Substitutions in a minibinder against ribonuclease VapC

The target was ribonuclease VapC from Aureimonas: MIVLDTNIVSETMTRRPNPLVVDFLRQSEREVFAITTLTLFELRLGIEILPQSAERSRLWILFEGYEAGALGSPLPLDPESAGLAAVFRAERRRKGRPTSVPDSLIAGIALRHGAALATRNIRDFEDSGLALIDPWQAVP

The starting minibinder was: KKVSKKSAKIFLERLFGKFGSPKLKDKAEEIINKISDDDDDELTEDEFMEAFMAVKDEYVEDKLEKKQ

Folding the sequences together gives this model.
Amino acid sequence: MIVLDTNIVSETMTRRPNPLVVDFLRQSEREVFAITTLTLFELRLGIEILPQSAERSRLWILFEGYEAGALGSPLPLDPESAGLAAVFRAERRRKGRPTSVPDSLIAGIALRHGAALATRNIRDFEDSGLALIDPWQAVP
Amino acid sequence: KKVSKKSAKIFLERLFGKFGSPKLKDKAEEIINKISDDDDDELTEDEFMEAFMAVKDEYVEDKLEKKQ
Repeated sequence: MIVLDTNIVSETMTRRPNPLVVDFLRQSEREVFAITTLTLFELRLGIEILPQSAERSRLWILFEGYEAGALGSPLPLDPESAGLAAVFRAERRRKGRPTSVPDSLIAGIALRHGAALATRNIRDFEDSGLALIDPWQAVP
Repeated sequence: KKVSKKSAKIFLERLFGKFGSPKLKDKAEEIINKISDDDDDELTEDEFMEAFMAVKDEYVEDKLEKKQ
């Protein structure tokens, strides 16, 4: 399983997404993808604050597809995920390198499921024990 | 760096086809077949990106029509 962070999902929603990100998703076709309810929150917030427009309507349609499970069923923040997120965030704080609340929660969800995490921000998740993948740096 | 047409169709079907109308699947297959030479079961990276963007646009249009 590969949990996708919000930046990967939002990249697919742009008019001309980065080919490396799209190719990462295609090359991983045998993998089970998942997104999180944190990603749904962030995407919906970004759409809700936009003025009415054709672009907002377009983004809403793409968001609805992801909410319905186009990139896998969204994984919830459950008690186990919250606990793992708290442990990770506390360790980062003790090292003087705090990870944000949303990123800590995504990490906790990924840890709960034994998943890899695809993210552009590898440094924010170091020492998590997660297998980390940066699609923007994966190839040539 | 080539993408198999079968792989491309599976990926685009997973991403858009399950949530679009039946006619979207026919249009997506038509788009892929127009972009690539019939002699090759593969797409270049550029051809694959063209197919991805075109199918995504068709998916959006399909959903907008249903909301009318």

Every structure and outcome described here was computed, and none was measured in an experiment.

The first variant carried K56N, and its predicted binding was far weaker than that of the starting design, which served as the parent sequence. Lys56, on binder helix 3, had hydrogen-bonded to the target backbone at Thr12 and Thr14 and rested against target Leu62, despite the nearby positive charge of target Arg58. With asparagine there, the binder could not be placed reliably on the target. The shorter side chain probably could not reach that backbone, a loss that would outweigh any relief from charge repulsion.

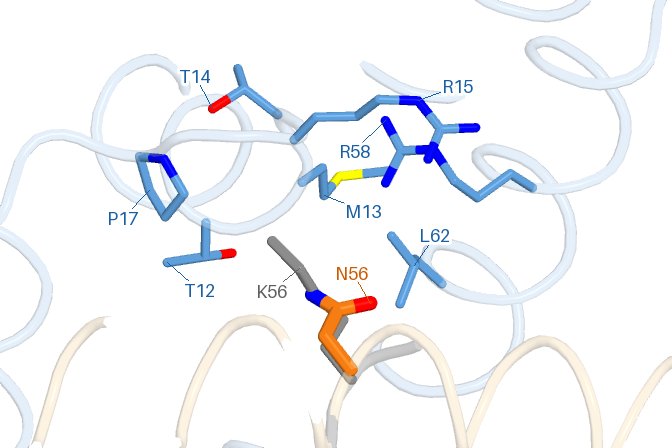
K56N is shown with the old side chain in gray, the new one in orange, and target residues including Thr12, Thr14, Arg58 and Leu62 in blue. Dashes in these pictures mark polar contacts in a single prediction; the text follows the consensus of the predictions, so the two can differ.

M49W+M53D+Y59S was computed to be strongly unfavorable. In the parent, these helix 3 residues covered different parts of the target: Met49 lay on its Pro19 and Val22, Met53 on its Arg16, and Tyr59 on its Ile61 and Leu62. The variant had no dependable bound structure. Crowding by tryptophan and the loss of nonpolar surface with aspartate or serine were plausible causes, but they could not be separated.

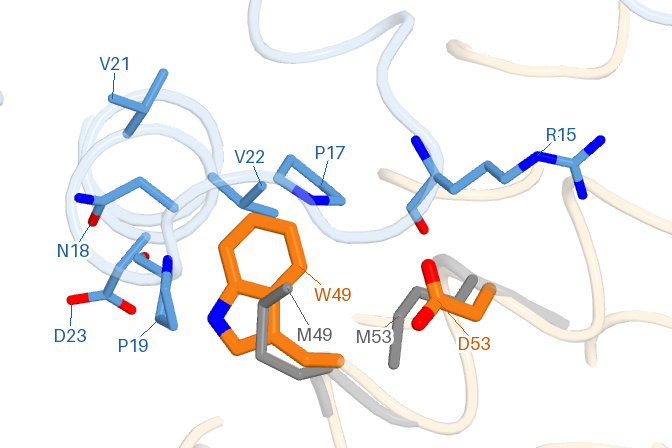
M49W and M53D are overlaid on the parent's pose near target Pro17, Pro19 and Val22.

With M49L alone, predicted binding was essentially unchanged. Methionine had touched target Pro19 and Val22, whereas leucine lay against Arg16, Pro17 and Pro19. Elsewhere, binder Phe52 gained contact with target Thr12, and binder Arg14 exchanged its contact with target Phe33 for a hydrogen bond to the backbone of target Ser28. The position apparently accepted another hydrophobic residue of similar size, but the substitution was not adopted in this round.

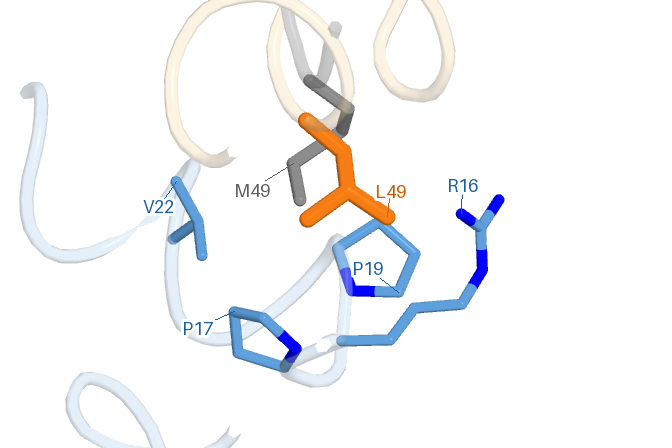
M49L is shown beside target Arg16, Pro17, Pro19 and Val22.

The next variant combined S7R+F48W+K67V, and computed binding went down sharply. On binder helix 1, Ser7 had hydrogen-bonded to target Glu29; arginine formed a salt bridge with that residue but also approached the like-charged target Arg30. Binder Trp48 kept the phenylalanine's contacts with target Val22 and Arg26 and added a hydrogen bond to the Val22 backbone. Valine at binder position 67 lost the lysine's salt bridge to target Glu64. Other contacts shifted too, with binder Phe11 leaving target Arg26 and binder Glu45 pairing with it. The new polar contacts evidently did not make up for the costs, though no single substitution could be blamed.

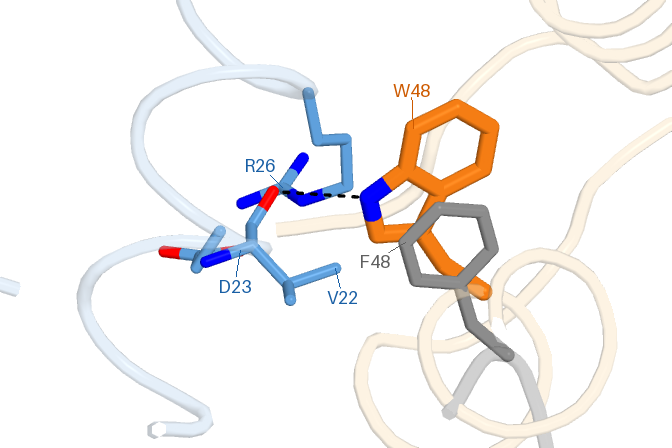
F48W is shown with target Val22, Asp23 and Arg26.

L15Y made predicted binding weaker. Leu15, on binder helix 1, had sat against target Leu71. Tyrosine preserved that contact, leaned on target Tyr66, and hydrogen-bonded to target Thr12 and Tyr66, while binder Arg14 lost touch with target Phe33. These contacts did not readily explain the decline. One possibility was that burying a hydroxyl group and fitting a larger ring cost more than the hydrogen bonds returned.

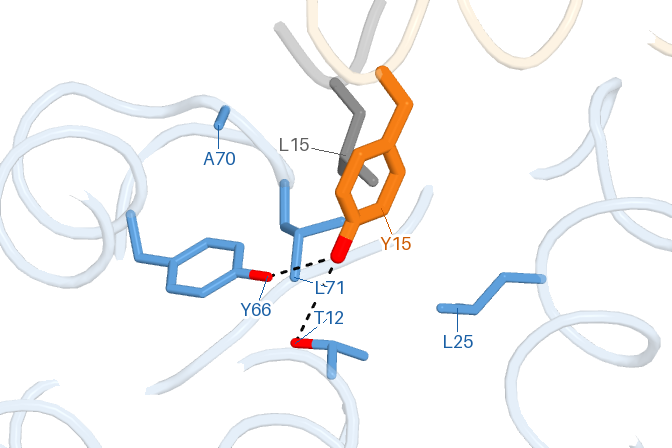
L15Y is shown among target Thr12, Leu25, Tyr66, Ala70 and Leu71.

F16K, at the neighboring position, was computed to be highly unfavorable. Binder Phe16 had only grazed target Leu62, yet the lysine variant had no reliable placement. So small a contact could hardly account for the effect. The ring may instead have supported the packing of the binder's own helices, a role poorly suited to a charged side chain.

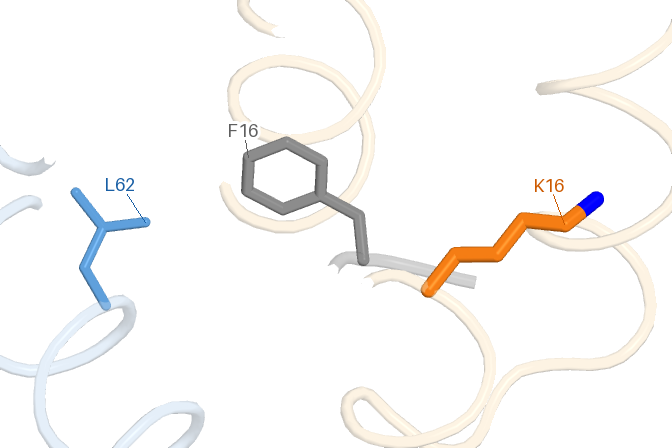
F16K is shown near target Leu62.

For F52Q, predicted binding was much weaker. Phe52, on binder helix 3, had nestled against target Pro17 and Val22, and the bound arrangement became uncertain without it. Those target side chains offer a nonpolar surface, which likely suited an aromatic ring far better than the polar amide of glutamine.

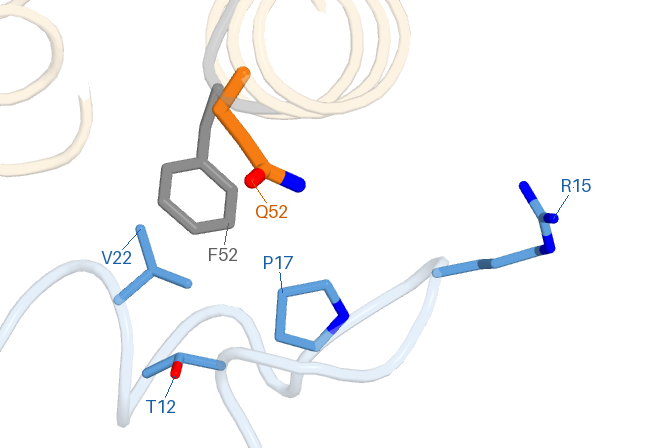
F52Q is shown with target Thr12, Arg15, Pro17 and Val22.

S7N+M49L+M53F lowered computed binding greatly. The parent had used Ser7 to hydrogen-bond to target Glu29, Met49 to cover target Pro19 and Val22, and Met53 to lie along target Arg16. No trustworthy complex emerged for the variant. Because M49L had been tolerated alone, suspicion fell on the altered hydrogen-bonding group at position 7, the rigid ring at position 53, or the combination.

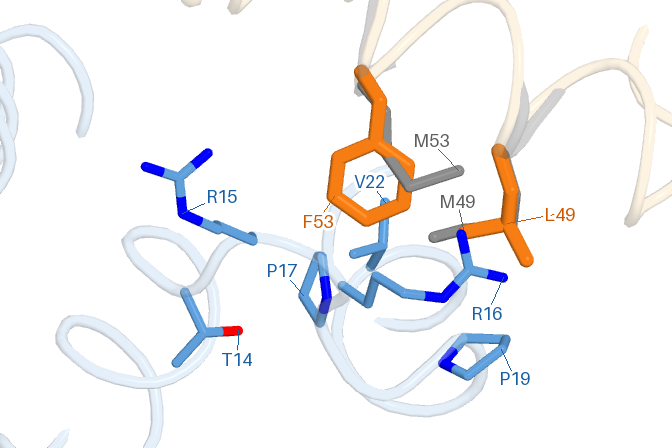
M49L and M53F are overlaid on the parent's pose near target Arg16, Pro17, Pro19 and Val22.

After V60K, computed binding fell steeply. Val60, on binder helix 3, had fitted against target Arg58, Ile61 and Leu62, while the variant's position on the target was poorly defined. Lysine would put a long, positively charged chain beside both hydrophobic residues and an arginine, so its size and charge were probably both ill-suited.

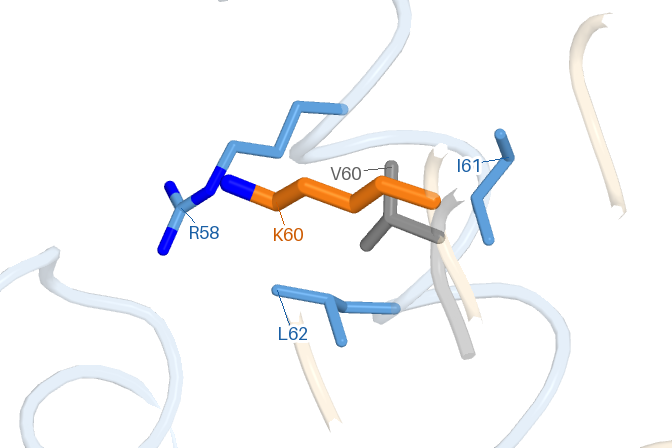
V60K is overlaid on the parent's pose beside target Arg58, Ile61 and Leu62.

The combination S7V+F16L+E45K gave far weaker predicted binding. It removed the binder hydroxyl that had bonded to target Glu29, replaced the ring near target Leu62, and reversed the charge of binder Glu45, which had sat close to the similarly negative target Asp23. The reversal looked helpful on electrostatic grounds, but with no credible bound structure and two accompanying substitutions, its own effect remained unknown.

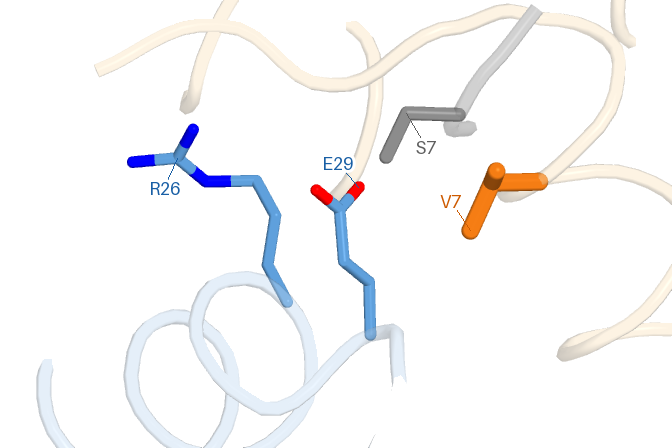
S7V is shown with target Arg26 and Glu29.

R14A+F52V+Y59I was computed to be very unfavorable. Binder Arg14 had hydrogen-bonded to the backbone of target Glu29 and touched target Phe33. Binder Phe52 had covered target Pro17 and Val22, and binder Tyr59 had covered target Ile61 and Leu62. The variant could not be positioned with confidence. All three replacements were smaller, suggesting that nonpolar character was not enough when reach and bulk were lost at several sites together.

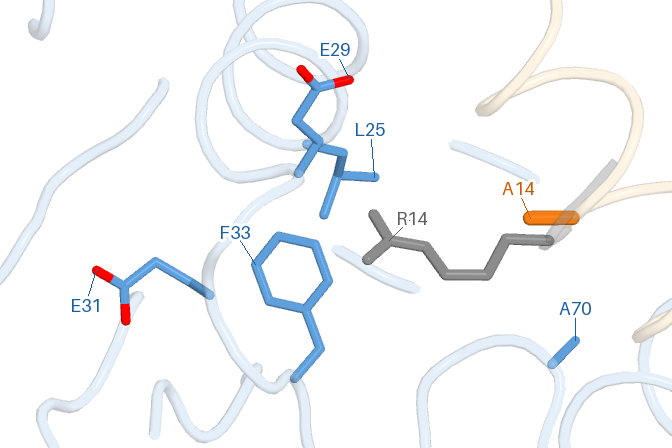
R14A is overlaid on the parent's pose near target Leu25, Glu29 and Phe33.

With V3P+F16R+E45Y, computed binding went down by a wide margin. Val3, in the binder's N-terminal loop, had contacted target Arg26, while binder Phe16 and Glu45 had been near target Leu62 and Asp23, respectively. The new contacts could not be read reliably. A charge at position 16 might have been sufficient, as with F16K, although proline and tyrosine could also have contributed. The starting design was still the parent sequence.

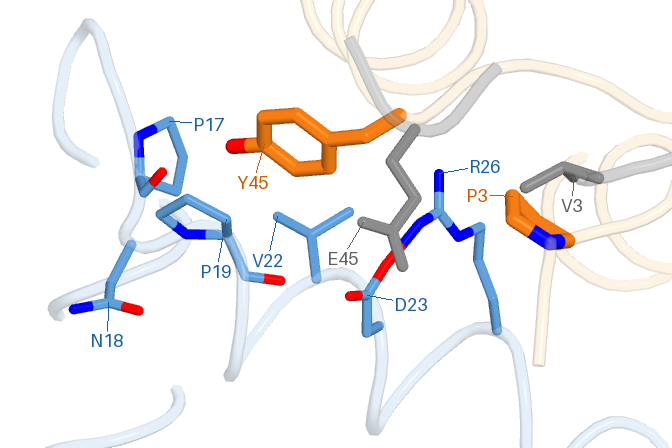
E45Y and V3P are shown near target Pro19, Val22, Asp23 and Arg26.

E45L made predicted binding stronger, and this variant became the parent sequence. Glutamate on binder helix 3 had placed a negative charge near target Asp23; leucine instead packed against Asp23 and target Pro19. Additional contacts appeared, with binder Ser7 hydrogen-bonding to target Arg26, binder Leu15 reaching target Ala70, and binder Met53 reaching target Pro17. Exchanging repulsion for nonpolar packing probably let the binder settle more closely on the target.

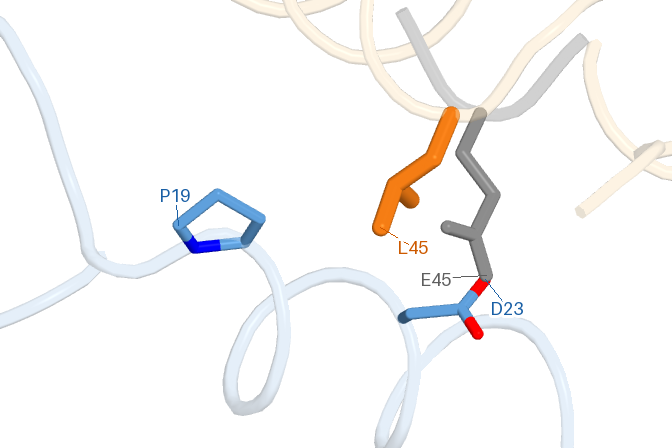
E45L is shown beside target Pro19 and Asp23.

Adding K1H to the new parent left computed binding about level. Lys1, at the binder's tip, had made no persistent contact with the target, and histidine only brushed target Asp23. Such a marginal interaction was consistent with the lack of change, and the parent sequence was retained.

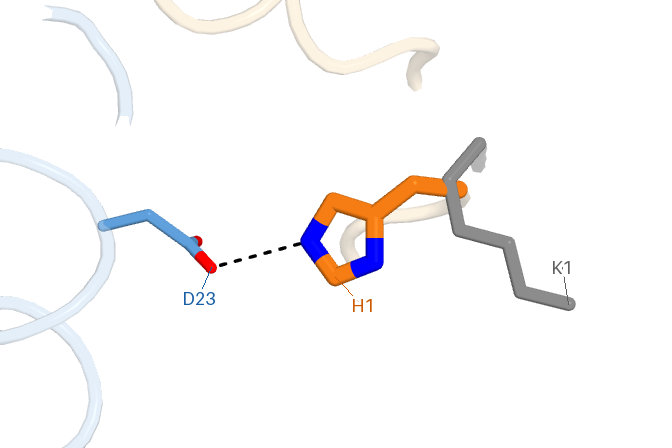
K1H is shown near target Asp23.

For F48M+F52L+K67M, predicted binding was far weaker than the parent's. Binder Met48 kept contact with target Arg26 but lost Val22, and binder Leu52 kept target Val22 but lost Pro17. Binder Met67 still touched target Ile61, as lysine had in this parent, but could not form the salt bridge to target Glu64. The recently gained packing of binder Leu15 on target Ala70 and binder Met53 on target Pro17 also vanished. Thinner packing and the missing charge pair were both likely contributors, in unknown proportions.

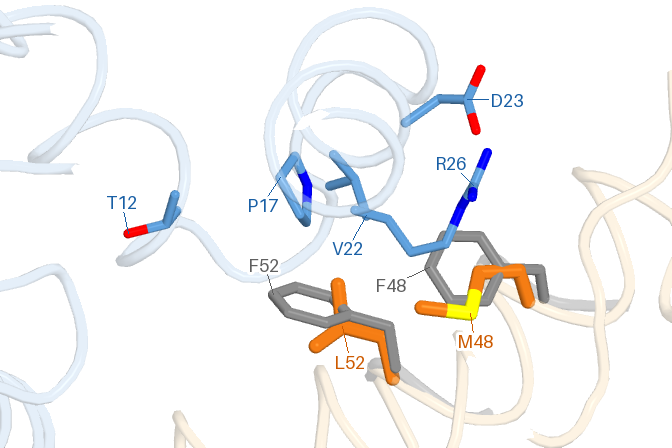
F52L and F48M are shown with target Thr12, Pro17, Val22, Asp23 and Arg26.

F52Y was computed to be roughly neutral and was not carried forward. Tyrosine maintained the ring's contacts with target Pro17 and Val22 and added a hydrogen bond to the backbone of target Thr12. Meanwhile, binder Arg14 lost its hydrogen bond to the backbone of target Glu29, perhaps offsetting the gain. Together with the glutamine, valine and leucine variants, this suggested a preference for an aromatic ring at position 52, although the last two had been tested only alongside other substitutions.

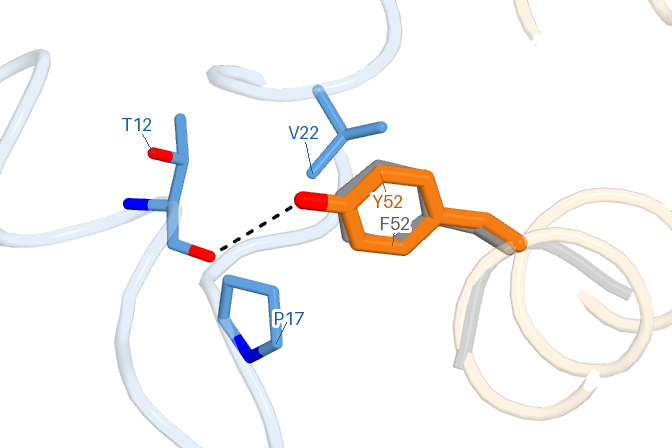
F52Y is shown beside target Thr12, Pro17 and Val22.

With K1H+V3I+M49L, computed binding went up, and all three substitutions were kept. Binder His1 rested against target Pro140, where lysine had lacked a stable partner, and binder Ile3 preserved valine's contact with target Arg26. Binder Leu49 covered target Arg16, Pro17 and Pro19, whereas methionine in this parent had covered Pro17, Pro19 and Val22. Nearby, binder Glu50 formed a salt bridge with target Arg16, binder Phe48 reached target Asp23, and binder Phe52 reached target Thr12. Binder Ser7 lost its hydrogen bond to target Glu29, and binder Met53 left target Pro17. K1H and M49L had each been neutral alone, the latter in the starting design, and V3I was never tested alone, so the gain could be assigned only to the set.

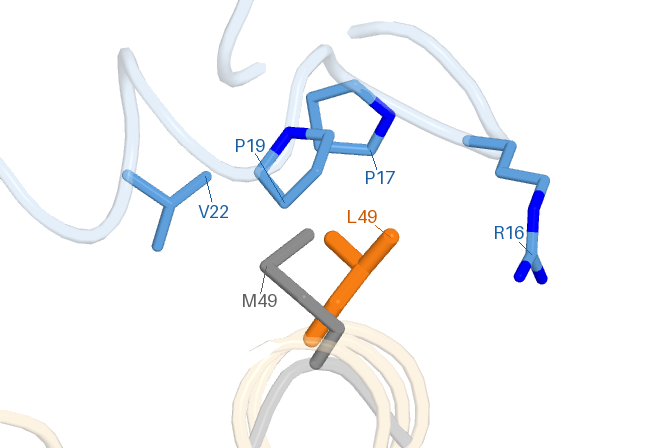
M49L is shown among target Arg16, Pro17, Pro19 and Val22.

The best design overall carried K1H+V3I+E45L+M49L. Its predicted binding was far stronger than that of the starting design, and its interface was modelled with confidence.

Its sequence was: HKISKKSAKIFLERLFGKFGSPKLKDKAEEIINKISDDDDDELTLDEFLEAFMAVKDEYVEDKLEKKQ

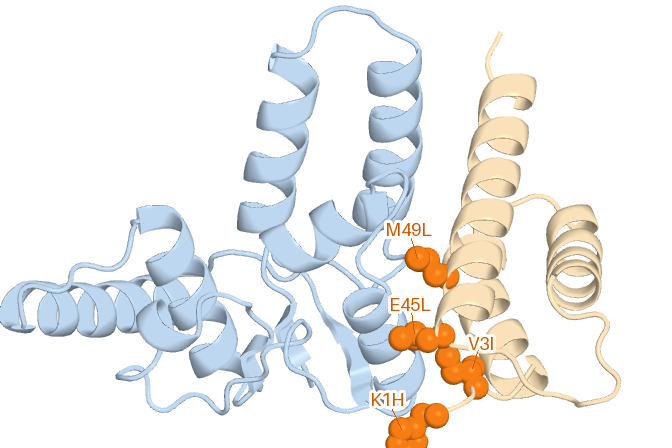
The whole final complex is shown with the target in pale blue, the binder in pale orange, and the side chains that differ from the start as orange spheres.

Taken together, the predictions favored a largely hydrophobic face on binder helix 3. At one end, Leu45, Phe48, Leu49, Phe52 and Met53 covered the target surface formed by Arg16, Pro17, Pro19, Val22, Asp23 and Arg26. The clearest single gain came from leucine in place of an acid at position 45, opposite target Asp23. Position 49 accepted methionine or leucine, and position 52 accepted phenylalanine or tyrosine. Phenylalanine remained the safest choice at position 48, though it was replaced only in combinations. Farther along the helix, binder Tyr59 and the compact, nonpolar Val60 covered target Ile61 and Leu62.

Around this face, the favored design kept the long side chain of Lys56 reaching the target backbone at Thr12 and Thr14, and paired binder Glu50 with target Arg16 and binder Lys67 with target Glu64. Helix 1 and the adjoining loop added packing through binder Phe11 on target Leu25 and Arg26, and through binder Leu15 and Phe19 on the target stretch from Ala68 to Leu71. The predictions argued against shortening binder Lys56 to asparagine, placing a positive charge at position 16 or 60, putting a polar amide at position 52, or enlarging Leu15 to tyrosine. Extra hydrogen bonds did not by themselves strengthen predicted binding; the results favored preserving the existing packing while replacing a repulsive charge with a well-fitting nonpolar side chain.